Interviewer: The target is a bacterial DUF1878 domain-containing protein: MSIELQEQIDKLRYHVKMLAESVDYREHPIPALVIQMDWDDSDLNRAHDVFEKYDEKLEAGEAVNWHEFEHKLREEFSIGYQTVKSIIIAFYANHQWTNVCREYAKAYECVEFHHITRGEGDL

The starting nanobody is: QVQLQESGGGLVQPGGSLRLSCAASGYTSGFPFMSWVRQAPGEGREWVSSIDLILRLTYYADSVKGRFTIARDNVKNTLYLLMDSLKSDDTAVYYCARSDDGDSVDEVKYWGQGTQVTVSS

Predicted complex (target, then binder):
């Protein structure tokens, strides 16, 4: 890679960092998630696929093993439990997969999920 | 690639206050949590506090809740730990950390060099 091309990439990274720091994450949680996780489009699609699989189970009336769901996300993205919670909160705030997010939050009720489980309406 | 440098430690009497700083440099995407972790002499590392960089939510260990405050300066890319009502049990080396999980030392990817906090009369 040429020195000039690398310098252009570094400047773009800086601009992305500055923009990410100025974005209201409460209004735009998915861009915040994607940028902070260093995800590309394929990664985001894989996350949607996991949520979709479990949403289909809920729609079918199947009992869902929330440990299995959590484990799937952890293995898929090499992340810890707290990052799974952040992903749940981000998708819920973006009005995506809200049934999955709500049912997972009920199974693992904690302070982070109060806006989901107690109907408080705020992040 | 990520470099973390702590500062602000020192000697303080019980009931006193300190502000720790952690300057982060390098490209920091891919690790959603910044944390403070401490290690007392002869003990393992103990998670103290974290901030979720995705949603800007803050978390505290029970031992420090109500006394410590974690904050981030978005412009300076700096993490702070404001410590009030310090006790002798708070004596430790305090590390800034970048991680995949906000309440575990096991998921830490980058550690700073540490800054010493000593609380004694």

Designer: Every structure and outcome here is a model's prediction, not a measurement.

Interviewer: Compare the Arg56Pro variant, numbered sequentially along the chain, with the starting sequence: which binds more tightly?

Designer: The starting sequence, by a wide predicted margin, so it remains the parent sequence. In CDR2, Arg56 rests against the target's Tyr25. With proline, no reliable binding arrangement emerges, perhaps because it both removes that contact and constrains the loop.

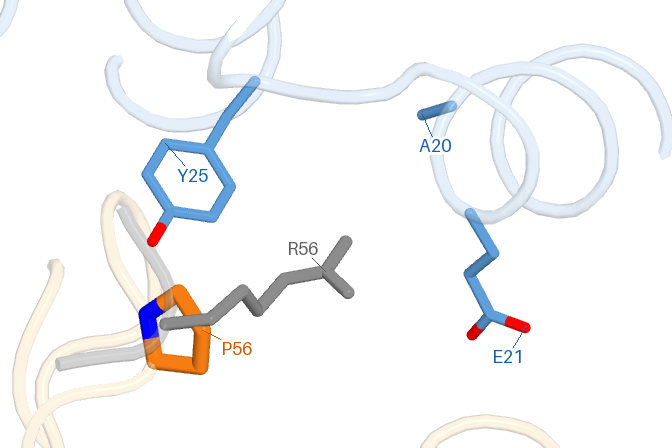
Arg56Pro is shown with the old side chain gray, the new one orange, and target residues Ala20, Glu21 and Tyr25 blue. Throughout, dashed lines are the polar contacts of just the one model drawn; a bond that most other predictions lack is treated as absent in the text.

Interviewer: Before I order Ser29Tyr, does it hurt binding?

Designer: No, it is predicted to help, and it carries forward. This CDR1 serine touches only the target's Asp38, while tyrosine also reaches Ile35 and Gln36. The broader packing probably explains the gain, though contacts shift elsewhere too.

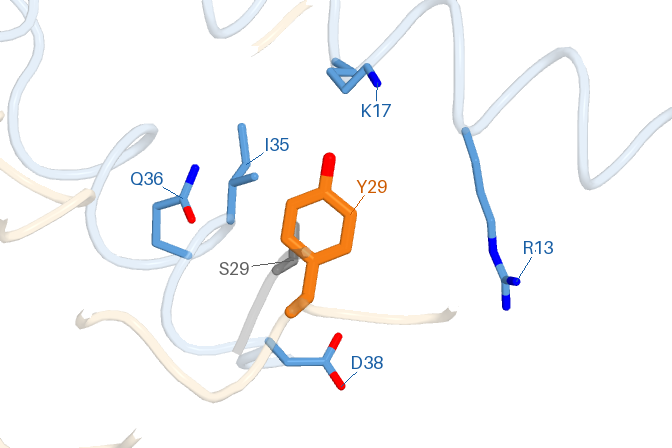
Ser29Tyr is shown with target residues Ile35, Gln36 and Asp38.

Interviewer: True or false: Asp100Tyr binds less tightly than the parent sequence.

Designer: False; predicted binding is roughly equal, so aspartate stays. This CDR3 position keeps its backbone hydrogen bond to the target's Thr83 but loses Ile79 and Gly80. The binder's neighboring Asp101 gains hydrogen bonds to Thr83, which may compensate.

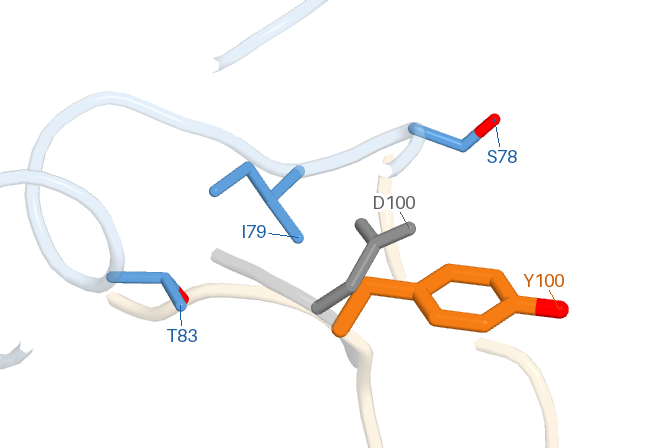
Asp100Tyr is shown with target residues Ser78, Ile79 and Thr83.

Interviewer: Evaluate Leu55Ile: better binder, worse, or equivalent?

Designer: Better in the prediction, and it joins the parent sequence. In CDR2, leucine lies against the target's Ser86, Ile89 and Ala90, while isoleucine touches just Ser86 and Ile89. Its branching near the backbone may fit this helix better, but the contacts don't explain the gain.

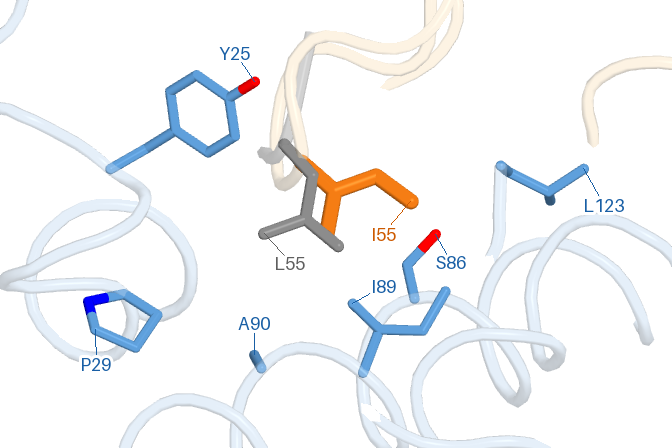
Leu55Ile is shown with target residues Ser86, Ile89 and Ala90.

Interviewer: Tyr29Phe: good idea or bad idea for binding?

Designer: Bad idea; computed binding drops, and tyrosine stays. Phenylalanine still meets the target's Ile35 and Asp38 but loses Gln36. That suggests the hydroxyl helps seat the ring on this partly polar patch.

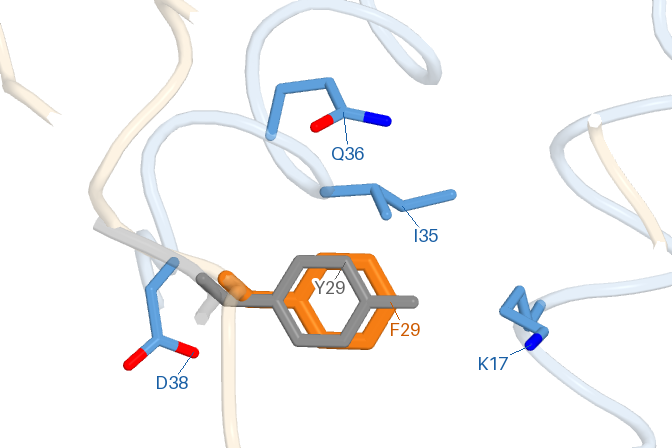
Tyr29Phe is shown with target residues Ile35, Gln36 and Asp38.

Interviewer: Is Asp100Arg expected to enhance or reduce affinity?

Designer: It is expected to enhance it, so the edit is kept. Arginine preserves the backbone bond to the target's Thr83 and adds hydrogen bonds to the backbone of Phe77 and Ser78. A long hydrogen-bond donor plausibly suits those carbonyl oxygens, which aspartate cannot satisfy. The binder's Asp101 also gains bonds to Thr83.

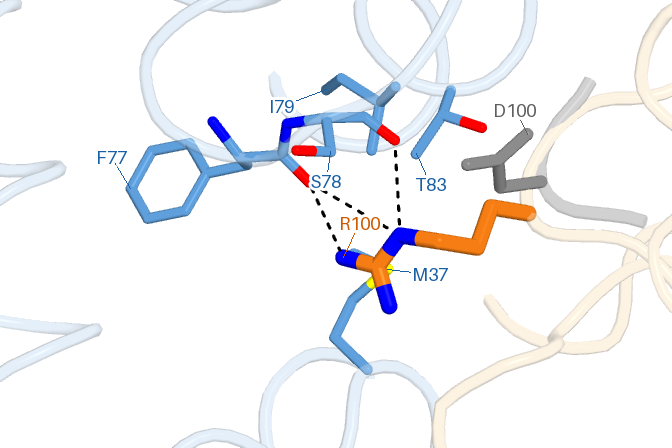
Asp100Arg is shown with target residues Phe77, Ser78 and Thr83.

Interviewer: Which binds more tightly, Asp101Tyr or the parent sequence?

Designer: The parent sequence, by far, in the prediction. In CDR3, Asp101 nestles against the target's Gly80 and Gln82, hydrogen bonding to the Gln82 backbone and to Thr83. Tyrosine shifts toward Ser78 and Ile79 and gives up those bonds, and CDR2 loses hydrogen bonds too. A compact acceptor seems to suit the start of this target helix, so aspartate stays.

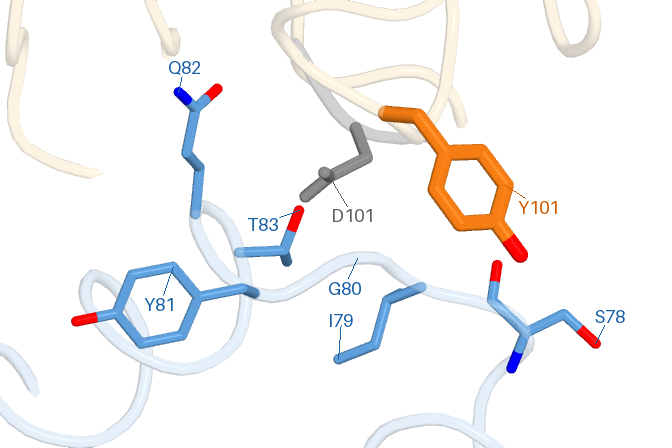
Asp101Tyr is shown with target residues Ser78 through Thr83.

Interviewer: Before Asp52Ser goes on the order sheet, does it hurt binding?

Designer: Yes, predicted binding suffers badly, and the edit is dropped. At this CDR2 position, both residues hydrogen bond to the target's Ser86. The binder's Arg56 loses a bond to the target's Ala20 backbone, but the contacts don't fully explain so large a fall.

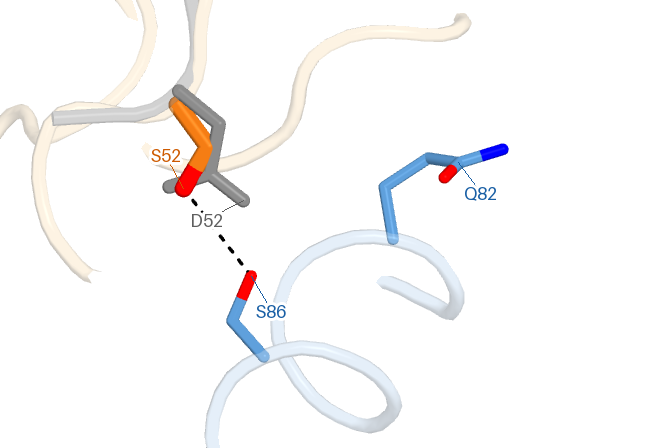
Asp52Ser is shown with target residues Gln82 and Ser86.

Interviewer: True or false: Asp52Lys binds less tightly than the parent sequence.

Designer: True, it is modelled as far weaker and isn't kept. The short acid bonded to the target's Ser86 becomes a long, positive side chain. Size or charge could be responsible, but the complex is too uncertain to tell.

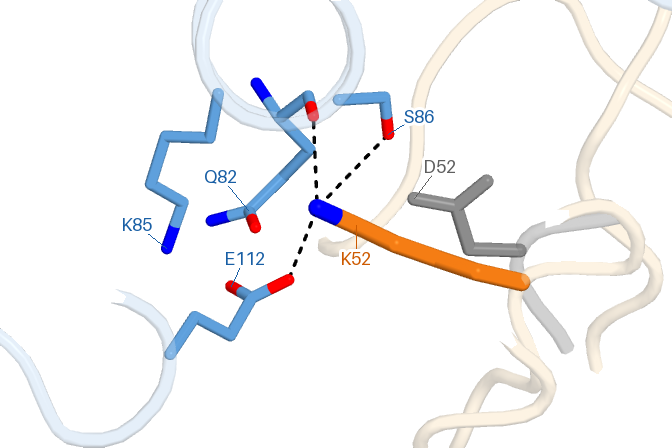
Asp52Lys is shown with target residues Gln82, Lys85, Ser86 and Glu112.

Interviewer: Evaluate Asp52Thr: better, worse, or equivalent?

Designer: A far worse predicted binder, with no dependable placement on the target. Threonine is uncharged and close to aspartate in size. Taken with serine and lysine, it suggests that the carboxylate itself matters, so Asp52 stays.

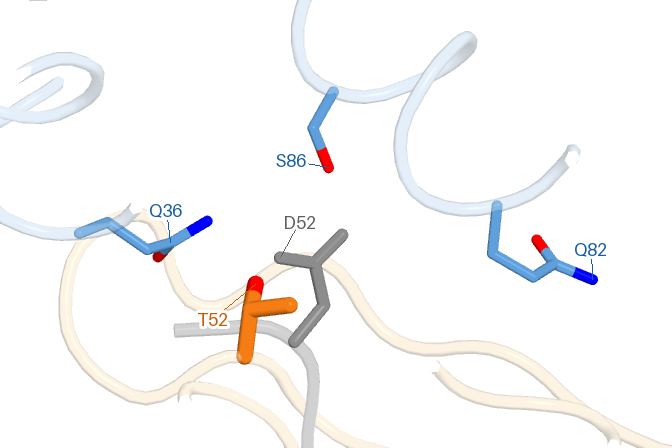
Asp52Thr is shown with target residues Gln36, Gln82 and Ser86.

Interviewer: What about Gly30Gln, good idea or bad?

Designer: Bad; expected binding falls sharply, and glycine remains. In CDR1, Gly30 makes a backbone-to-backbone hydrogen bond with the target's Gln36. The variant can't be placed with confidence, possibly because a side chain crowds that close approach or changes the loop's shape.

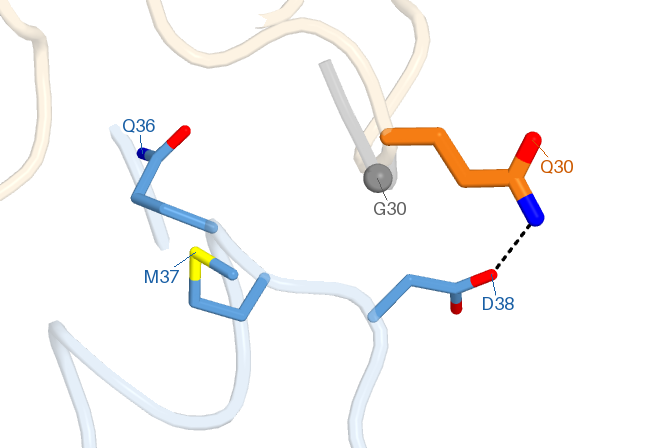
Gly30Gln is shown with target residues Gln36, Met37 and Asp38.

Interviewer: Is Arg100Tyr expected to be affinity-enhancing or affinity-reducing?

Designer: Expected to be reducing, so arginine stays. Tyrosine keeps the backbone bond to the target's Thr83 but loses those to Phe77 and Ser78. This fits the earlier step where tyrosine only matched aspartate: arginine's bonds appear to matter more than bulk.

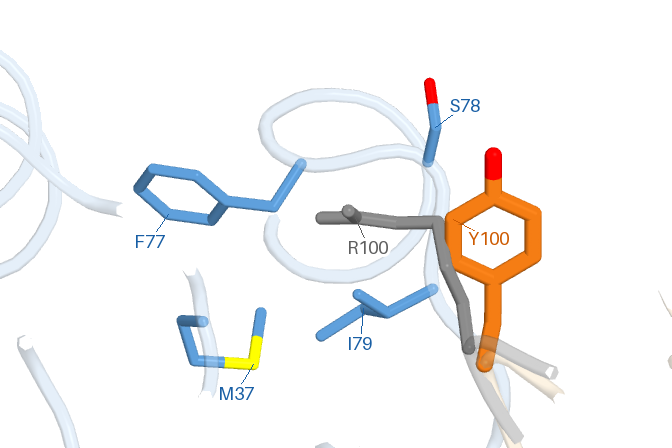
Arg100Tyr is shown with target residues Phe77, Ser78 and Ile79.

Interviewer: Compare Asp103Leu with the parent sequence: which binds more tightly?

Designer: The variant is predicted to, and it becomes the parent sequence. This CDR3 position gives up a hydrogen bond to the target's Gln82 but still leans against it, while the binder's Tyr59 gains a bond to the target's Glu112. Either nonpolar packing or shedding the charge could help.

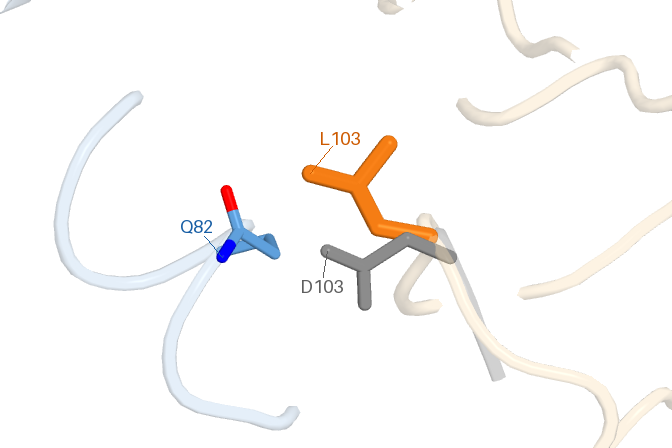
Asp103Leu is shown with target residue Gln82.

Interviewer: Before I order Leu103Asn, does it hurt binding?

Designer: No, it is predicted to be essentially neutral, and leucine stays. Asparagine touches the target's Gln82 and restores the hydrogen bond. Since it makes aspartate's contacts yet matches leucine, the earlier gain probably comes from removing the negative charge.

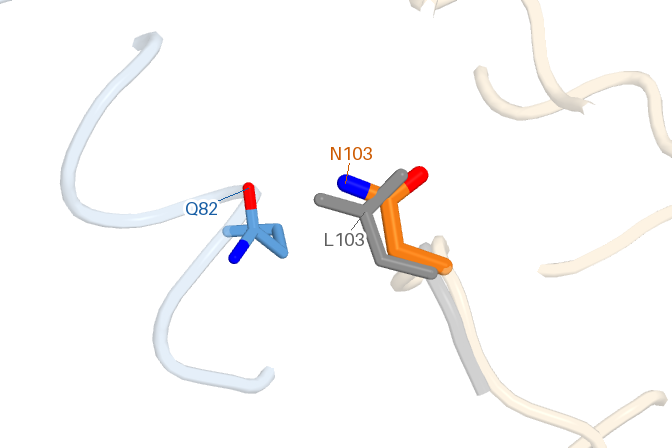
Leu103Asn is shown with target residue Gln82.

Interviewer: True or false: Phe33Arg binds less tightly than the parent sequence.

Designer: True, far less tightly in the prediction, so it is discarded. The CDR1 ring sits against the target's Gln82 and Thr83, whereas arginine only grazes them and Ser86. A flexible, charged chain apparently cannot replace that flat surface.

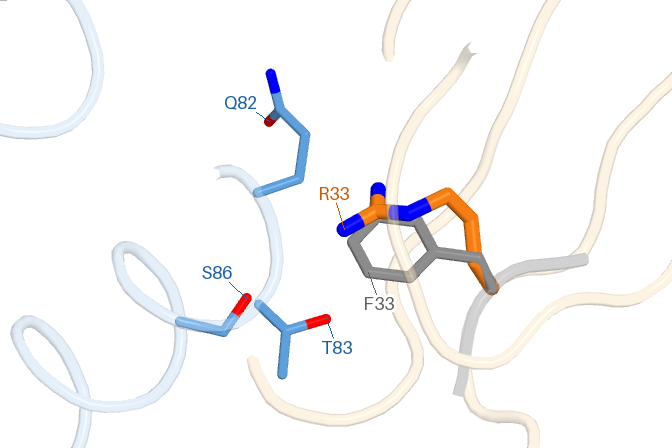
Phe33Arg is shown with target residues Gln82, Thr83 and Ser86.

Interviewer: Which design is best overall?

Designer: The one carrying Ser29Tyr, Leu55Ile, Asp100Arg and Asp103Leu. It is predicted to bind far better than the start, with a confidently modelled interface: QVQLQESGGGLVQPGGSLRLSCAASGYTYGFPFMSWVRQAPGEGREWVSSIDLIIRLTYYADSVKGRFTIARDNVKNTLYLLMDSLKSDDTAVYYCARSRDGLSVDEVKYWGQGTQVTVSS

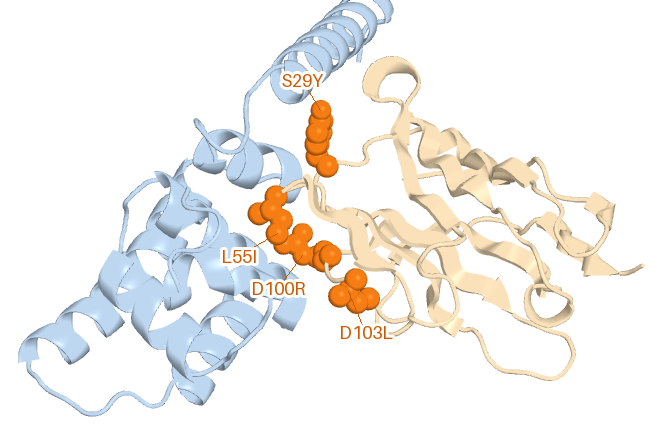
The final complex has the target in pale blue, the binder in pale orange, and side chains that differ from the start as orange spheres.

Interviewer: What does this target want from a binder?

Designer: In CDR1, the predictions favor tyrosine at 29 across the target's Ile35, Gln36 and Asp38, glycine at 30 for a close backbone approach, and phenylalanine at 33. In CDR2, they favor aspartate at 52 facing the target's Ser86, isoleucine at 55 against the same helix, and arginine over proline at 56. In CDR3, they favor arginine at 100 reaching the target's backbone, aspartate at 101 bonding to its Gln82 and Thr83, and an uncharged residue at 103.

Other modelled contacts go untested, including the binder's Ile54 against the target's Leu33 and Met37, and a salt bridge from framework Arg72 to the target's Glu21. The predictions argue most strongly against replacing Asp52, adding bulk at 30 or 101, and placing arginine at 33 or proline at 56.